User: The target is a helix-turn-helix domain-containing protein from Bacillus.

Target sequence: MSYQEHVKTIQETLIYIEQYLKDDLPLQTLAKHAGYSRFHFHRMFKKVMKKSVVDYIRARRMTQAAKDLIHTDQRAIDIALQYRFGSQESFPRAFKKIYDMSPVRYRRLLKNVIDK

Starting minibinder: MERFDPEYVAFARRVVREMRGASMSEQISLVKRYAKTRPNREEVALAFVDAKAAEKYGPDPDAEFIGSLRR

The two are predicted to dock like this:
């Protein structure tokens, strides 16, 4: 299989990940979807994307959680659970590293953009 | 995967790149001023959320890579 064929397979995997972002996405499921062994999938995903699939999924989940903060009035803890962040402290810490403020403050500022 | 108006995407990416030294609050203030001039403020804000995440998580190949699937 050529490099371009591997790139296309990884592209299709990204679409799948986006569709099921709130669901469990174990490596075995993703590898099966791509038609690879778990080992080959991990290697190829990292070669193409320059990051592990676990890191990619976490980044996508964080981005969508940030959008949901703006879109909804759900508590930040509930949003974090929906996107499968496993501990109460892990989401606010990771969020602050990206957005430089707490989820609650970020929501307030960005809702102010949308509402006015 | 959401699609945003290319103008809003370009604006958001420019803010993230050019105001990298400014606080997040300063960046959001500029986004707000721009959004006031556009018909869809929510879309402007969401484009900014995406652009900020892309700055932290990876190079443009992710956006360019996914974008090529849409053609």
């Amino acid at each position: 299989m050529s490099y371009q064929e591997h790139v296309k397979t990884i592209q299709e995997t990204l679409i799948y990940i986006e569709q099921y972002l709130k669901d469990d996405l174990p490596l075995q499921t993703l590898a099966k979807h791509a038609g690879y062994s778990r080992f080959h999938f991990h290697r190829m995903f990292k070669k193409v994307m320059k990051k592990s699939v676990v890191d990619y999924i976490r980044a996508r989940r964080m981005t969508q959680a940030a959008k949901d903060l703006i879109h909804t009035d759900q508590r930040a803890i509930d949003i974090a659970l929906q996107y499968r962040f496993g501990s109460q402290e892990s989401f606010p810490r990771a969020f602050k590293k990206i957005y430089d403020m707490s989820p609650v403050r970020y929501r307030r500022l960005l809702k102010n953009v949308i509402d006015k | 995967m959401e699609r945003f108006d290319p103008e809003y995407v370009a604006f958001a990416r420019r803010v993230v790149r050019e105001m990298r030294g400014a606080s997040m609050s300063e960046q959001i203030s500029l986004v707000k001023r721009y959004a006031k001039t556009r018909p869809n403020r929510e879309e402007v804000a969401l484009a900014f959320v995406d652009a900020k995440a892309a700055e932290k998580y990876g190079p443009d190949p992710d956006a360019e890579f996914i974008g090529s699937l849409r053609r």

Model: All structures and binding changes here are computed predictions, not laboratory measurements.

User: The first step changes binder isoleucine 66 to methionine. In helix 4, Ile66 rests against target Leu14. What happens?

Model: Predicted affinity is essentially unchanged, so the starting design remains the incumbent, the best so far. Met66 finds no steady partner, which suggests that this contact with Leu14 contributes little.

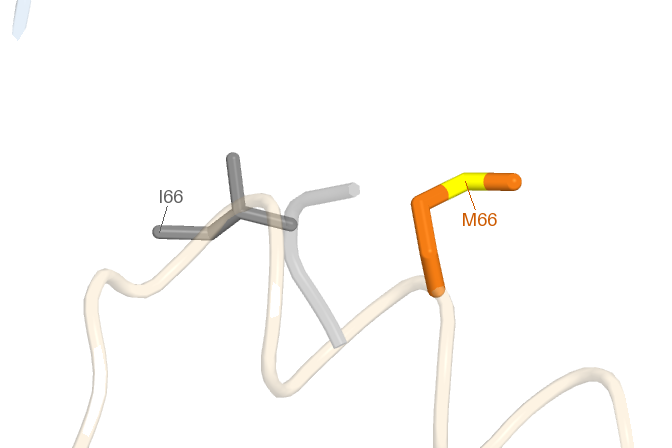
Isoleucine 66 to methionine, with the old binder laid onto the new pose: the old side chain is gray and the new orange, while target residues, otherwise blue, are too distant to be drawn. Each close-up shows one of several predicted models, with close polar atoms joined by dashes; a bond that most other predictions lack is treated as absent in the text.

User: What about arginine 41 to glutamate, in binder helix 3? Arg41 lies against target Ile114 and Lys116.

Model: This substitution is predicted to diminish binding and is dropped. Glu41 only grazes target Val113 and Ile114. Elsewhere, binder Val49 loses its packing against target Tyr99, although binder Ile28 gains target Met101. Glutamate may be too short to cover the surface that arginine's long side chain reaches.

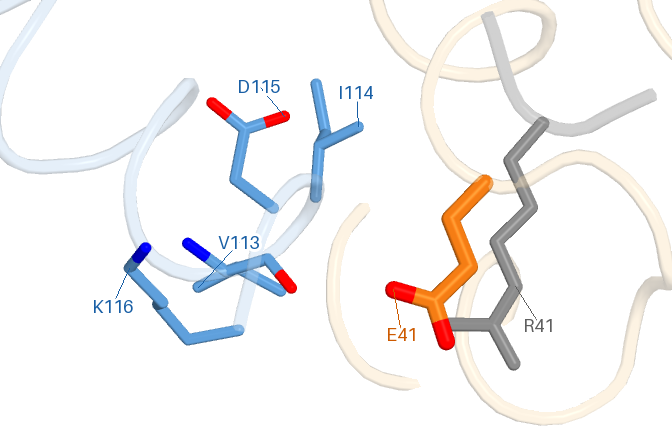
Arginine 41 to glutamate, with target Val113, Ile114, Asp115 and Lys116.

User: In helix 4, binder Phe65 touches target Val7, Ile10, Gln11, Leu14, Val48 and Met49. How does phenylalanine 65 to arginine fare?

Model: By the model, it is about as likely to bind, and the incumbent stays. Arg65 holds no steady contact, so this largely hydrophobic patch apparently matters less than its extent suggests.

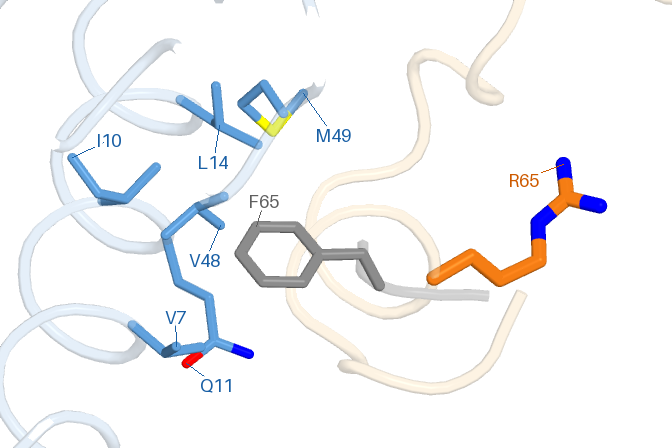
Phenylalanine 65 to arginine, with target Val7, Ile10, Gln11, Leu14, Val48 and Met49.

User: Next is valine 49 to phenylalanine, in helix 3. Binder Val49 sits among target Ala66, Lys67, Tyr99 and Tyr106, with a backbone hydrogen bond to Tyr99.

Model: Predicted affinity decreases sharply, and the incumbent stands. The model cannot place the variant with confidence. A likely explanation is that valine fills a tight recess with no room for a phenyl ring.

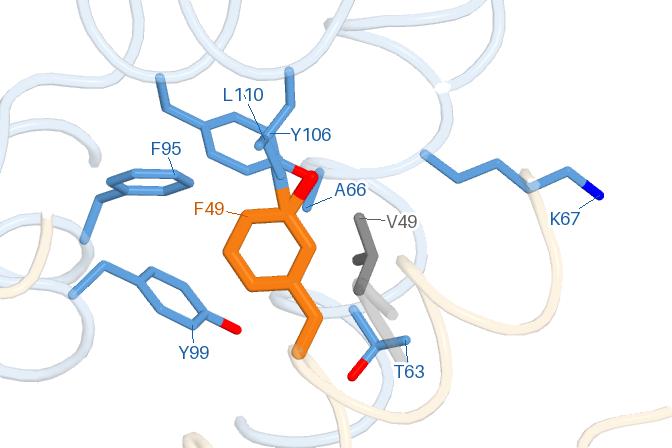
Valine 49 to phenylalanine, with target Ala66, Lys67, Tyr99 and Tyr106.

User: This step pairs lysine 32 to tyrosine with tyrosine 57 to arginine. In helix 2, binder Lys32 hydrogen-bonds to target Asn112 and touches Val113. In helix 3, binder Tyr57 contacts target Ala59 and Ile98 and has a backbone hydrogen bond to Lys51.

Model: The pair is expected to hurt, so neither is kept. There is no reliable pose from which to read new contacts. Losing either the lysine's hydrogen bond or the tyrosine's packing could be responsible.

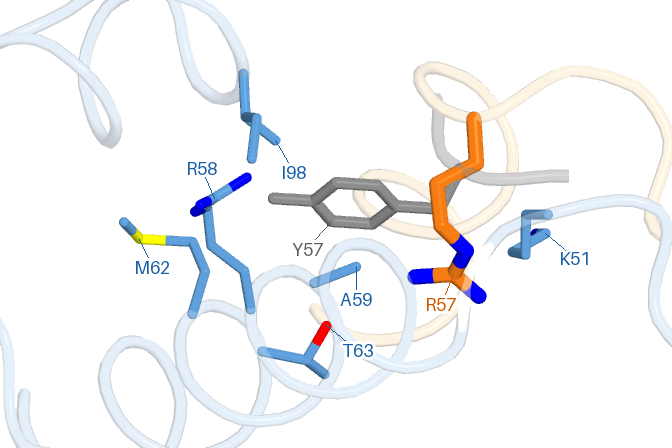
Tyrosine 57 to arginine, with target Lys51, Ala59, Thr63 and Ile98.

User: Suppose lysine 32 to tyrosine comes with isoleucine 28 to tryptophan instead. Binder Ile28, also in helix 2, meets target Tyr106, Leu109 and Leu110.

Model: That design is far less likely to bind, by the model, and is set aside. Its placement is uncertain. The bulky rings may crowd helix 2 away from the target, but neither substitution is tested alone.

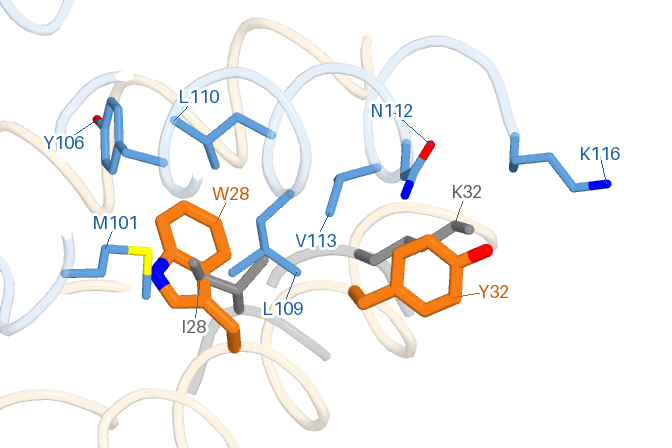
Isoleucine 28 to tryptophan and lysine 32 to tyrosine, with target Tyr106, Leu109, Leu110, Asn112 and Val113.

User: What does phenylalanine 65 to isoleucine do? It replaces the binder ring lying on the patch around target Val7, Gln11 and Leu14.

Model: Predicted affinity stays level, and the incumbent is retained. Ile65 touches only target Gln11, and binder Glu2 loses its salt bridge to target Lys67. As with arginine, the ring appears dispensable.

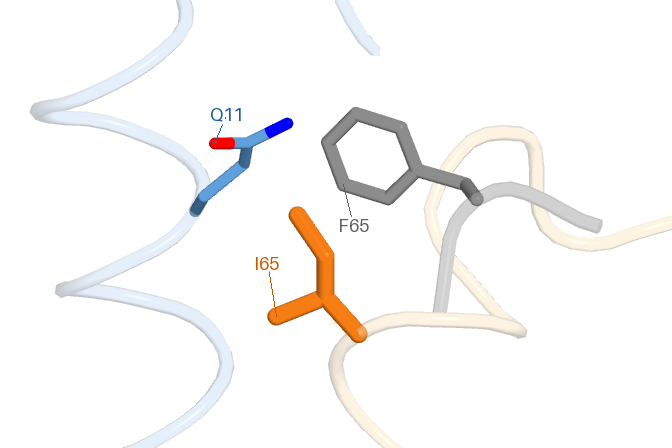
Phenylalanine 65 to isoleucine, with target Gln11 and the old binder laid onto the new pose.

User: And leucine 46 to glutamine? In helix 3, binder Leu46 leans on target Lys67 and His71.

Model: Predicted affinity is lower, so leucine stays. Gln46 touches target His71 and hydrogen-bonds to it, but leaves Lys67. The new bond probably fails to repay the lost nonpolar contact, since glutamine can bond to water just as readily.

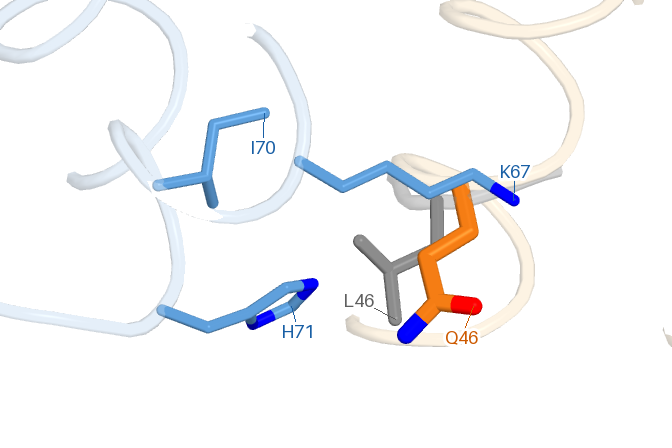
Leucine 46 to glutamine, with target Lys67, Ile70 and His71.

User: Its neighbor, binder Ala45, touches target Ile114. What comes of alanine 45 to isoleucine?

Model: It is expected to hurt and is not carried forward. Ile45 reaches target Leu110 as well as Ile114, but binder Arg41 loses its own contact with Ile114. The larger, branched side chain may gain packing at its neighbor's expense.

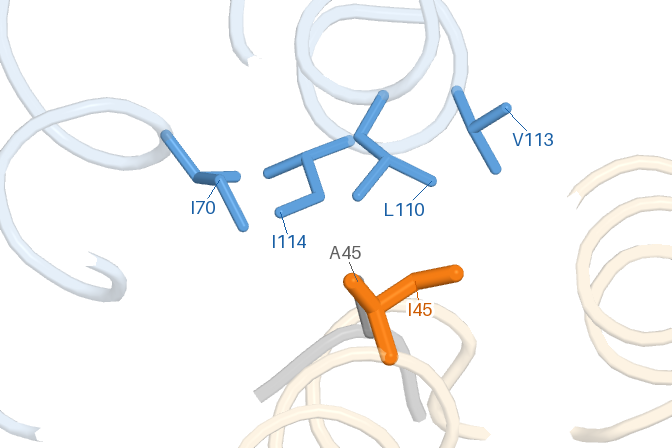
Alanine 45 to isoleucine, with target Ile70, Leu110, Val113 and Ile114.

User: How about leucine 46 to phenylalanine, at the binder position that leans on target Lys67 and His71?

Model: This is predicted to boost binding, and the Phe46 design becomes the incumbent. The ring keeps those partners and adds target Ile70, although binder Glu2 loses its salt bridge to target Lys67 and binder Glu42 lets go of target His71. Taken with the glutamine result, this suggests that the site favors a broad nonpolar surface.

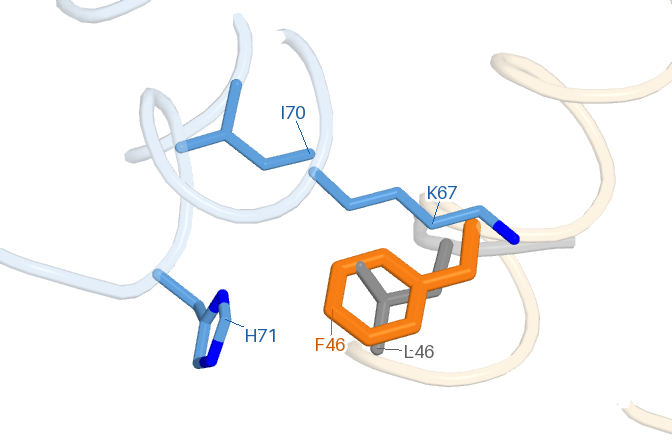
Leucine 46 to phenylalanine, with target Lys67, Ile70 and His71.

User: On that incumbent come valine 49 to histidine and aspartate 50 to proline. Binder Val49 contacts target Lys67, Tyr99 and Tyr106, while binder Asp50 forms a salt bridge with target Lys67.

Model: Predicted affinity is far lower, and both are discarded. No trustworthy pose emerges. Histidine may crowd the recess, while proline removes the charge and could distort helix 3, but their effects cannot be separated.

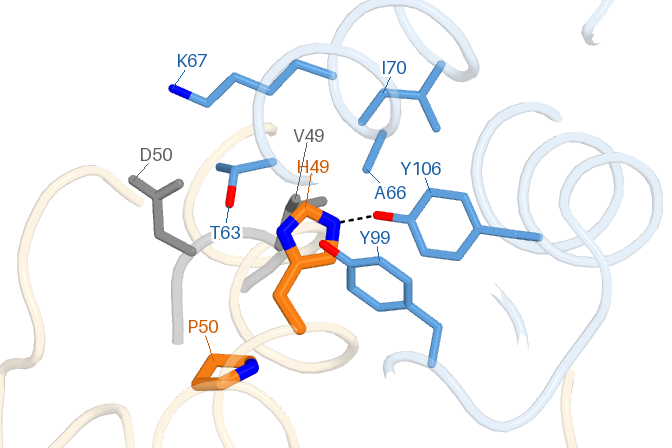
Valine 49 to histidine and aspartate 50 to proline, with target Ala66, Lys67, Tyr99 and Tyr106.

User: What if valine 49 to phenylalanine is paired with tyrosine 57 to valine? Binder Val49 sits in that same recess, and binder Tyr57 meets target Lys51, Ala59 and Ile98.

Model: Together they are predicted to diminish binding greatly, leaving the incumbent in place. The model has no dependable placement for this variant. Phe49 alone has a similar effect on the starting design, so this says little about Val57.

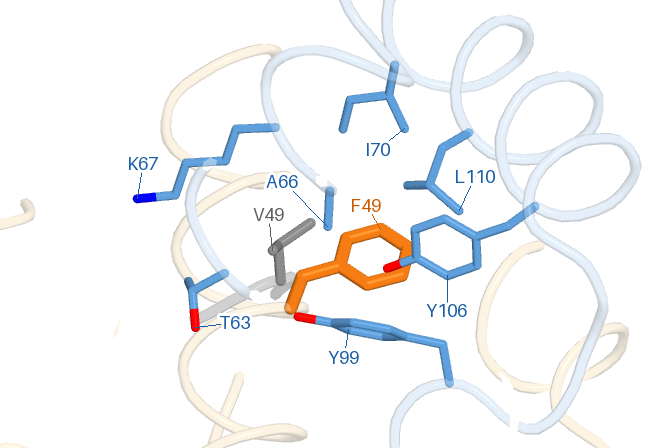
Valine 49 to phenylalanine, with the variant laid onto the earlier design's pose beside target Ala66, Lys67, Tyr99 and Tyr106.

User: Take aspartate 50 to serine on its own. Binder Asp50 pairs with target Lys67.

Model: Expect it to hurt badly, according to the model, so aspartate stays. Ser50 merely brushes target Lys67, and the binder shifts. Its Met24, Ser25 and Ile28 lose target Tyr99, Arg105 and Tyr106, respectively. New salt bridges from binder Lys52 and Glu64 to target Asp100 and Lys67 do not compensate. The Asp50 salt bridge plausibly holds the interface in register.

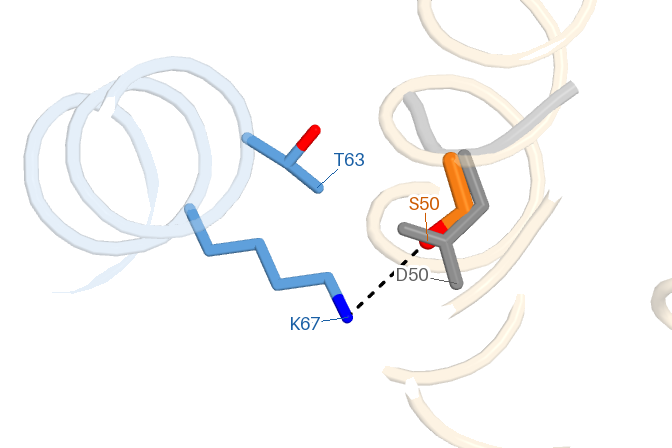
Aspartate 50 to serine, with target Thr63 and Lys67.

User: Now tyrosine 57 to arginine joins phenylalanine 65 to arginine. In the incumbent, Tyr57 meets target Lys51, Ala59 and Ile98, and binder Phe65 touches target Val7 and Gln11.

Model: Predicted affinity decreases, and the pair is dropped. Arg57 keeps target Ala59 and hydrogen-bonds to Thr63, but loses Ile98 and the backbone bond to Lys51. Binder Arg65 has no stable partner. Because Arg65 alone is neutral in the starting design, losing Tyr57 is the likelier cause.

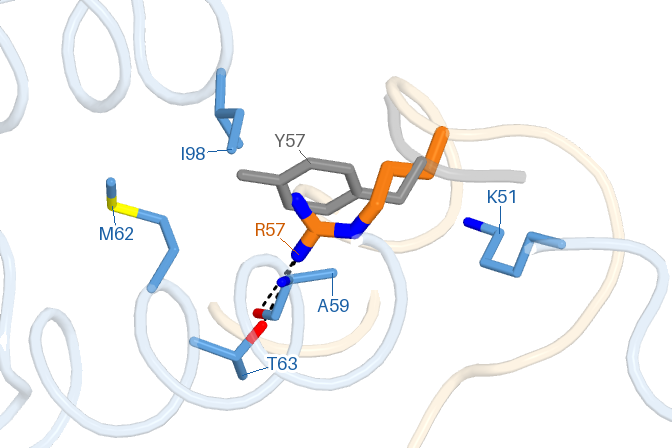
Tyrosine 57 to arginine, with target Lys51, Ala59, Thr63 and Ile98.

User: What about phenylalanine 4 to tyrosine with valine 49 to leucine? Binder Phe4, in a loop, skims target Lys67, and binder Val49 contacts target Lys67, Tyr99 and Tyr106.

Model: By the model, this variant is much less likely to bind, so the incumbent holds. Tyr4 hydrogen-bonds to target Lys67. Leu49 keeps valine's packing partners and adds target Ala66, but loses the backbone bond to Tyr99. Binder Ala45 and Ala53 also leave target Ile114 and Thr63. Leucine may prop helix 3 away from the surface, though Tyr4 could contribute too.

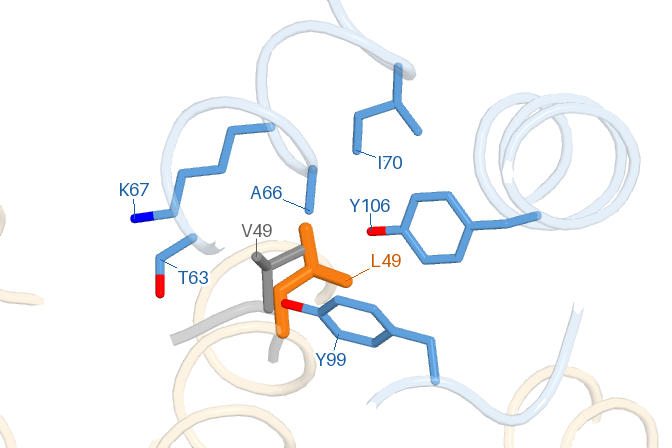
Valine 49 to leucine, with target Thr63, Ala66, Lys67, Tyr99 and Tyr106.

User: Binder Arg3 lies in a loop without a lasting target contact. Does arginine 3 to glutamine matter?

Model: It is expected neither to help nor to hurt, and is not adopted. Gln3 likewise has no steady partner, which may explain the indifference, though binder Leu69 picks up target Val7.

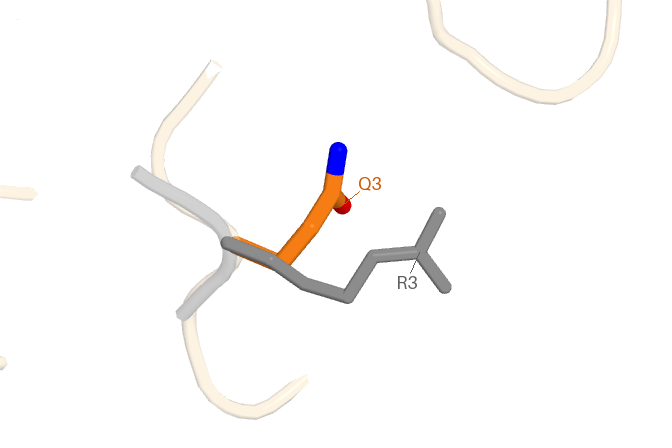
Arginine 3 to glutamine, with no target residue near enough to draw.

User: This step combines valine 49 to threonine with aspartate 60 to tryptophan. Binder Val49 sits against target Lys67, Tyr99 and Tyr106. Binder Asp60, in the loop after helix 3, hardly reaches target Met49, Tyr56 and Arg60.

Model: Predicted affinity increases, and both substitutions join Phe46 in the new incumbent. Thr49 contacts target Ala66, Lys67 and Tyr99, keeps the backbone bond and adds a hydrogen bond to Tyr106. Binder Trp60 lies against target Lys51, Tyr56 and Ala59. Binder Glu2 and Arg3 gain salt bridges to target Lys67 and Glu18, although Arg3 also nears the like-charged target Arg60 and helix 2 sheds some contacts.

Threonine probably fits because it has valine's size and branching, while tryptophan covers a surface that aspartate left open. Neither can be credited alone.

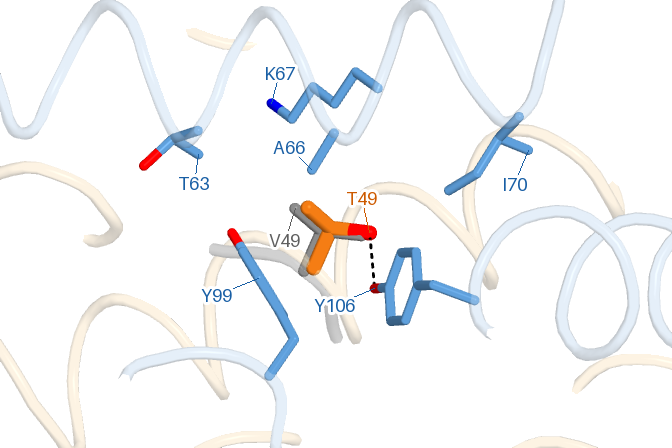
Valine 49 to threonine, with target Ala66, Lys67, Tyr99 and Tyr106.

User: And proline 59 to glutamate with phenylalanine 65 to arginine? Binder Pro59, in a loop, has no steady contact, and binder Phe65 now touches target Leu14.

Model: Predicted affinity hardly moves, so the incumbent stays. Neither new residue settles against the target, and binder Leu69 loses target Gln11. Helix 4's contacts again seem to count for little.

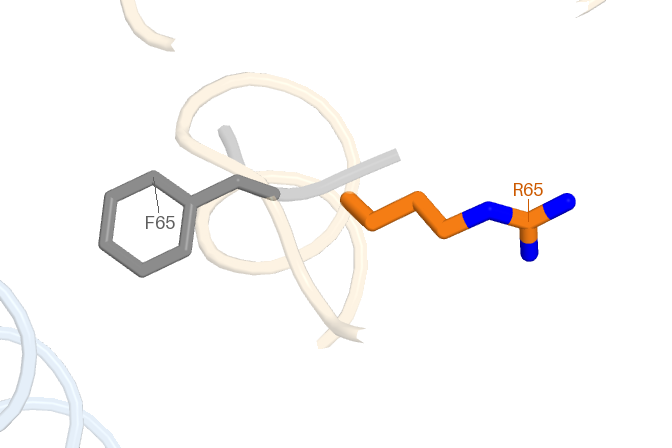
Phenylalanine 65 to arginine, with the old binder laid onto the new pose and no target residue near enough to draw.

User: Which design comes out best overall?

Model: It carries leucine 46 to phenylalanine, valine 49 to threonine and aspartate 60 to tryptophan. Its predicted affinity is far higher than the starting design's, and its interface is modelled with confidence.

Final sequence: MERFDPEYVAFARRVVREMRGASMSEQISLVKRYAKTRPNREEVAFAFTDAKAAEKYGPWPDAEFIGSLRR

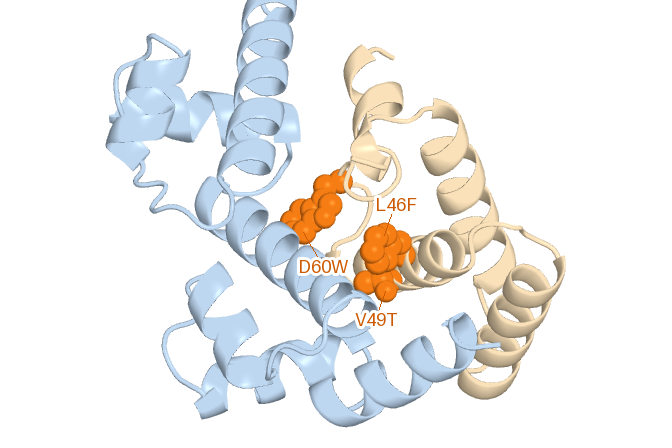
The whole final complex, with the target pale blue, the binder pale orange and the side chains that differ from the start as orange spheres.

User: So what does this target want from a binder?

Model: The predictions favor an interface carried by binder helix 3. Position 49 suits a small, branched residue, valine or threonine, beside target Tyr99 and Tyr106. Position 50 favors aspartate, paired with target Lys67, and position 46 an aromatic ring over target Lys67, Ile70 and His71. Toward target Ile114, the binder does best keeping its long Arg41 and small Ala45. Binder Tyr57 probably matters against target Ala59 and Ile98, and binder Trp60 may add useful packing on target Tyr56, though it is seen only alongside Thr49.

They disfavor larger residues at binder positions 45 and 49, glutamate at 41, glutamine at 46, loss of the charge at 50, and bulky aromatics at 28 and 32 together. Positions 3, 59, 65 and 66 tolerate the substitutions tried, with no predicted gain.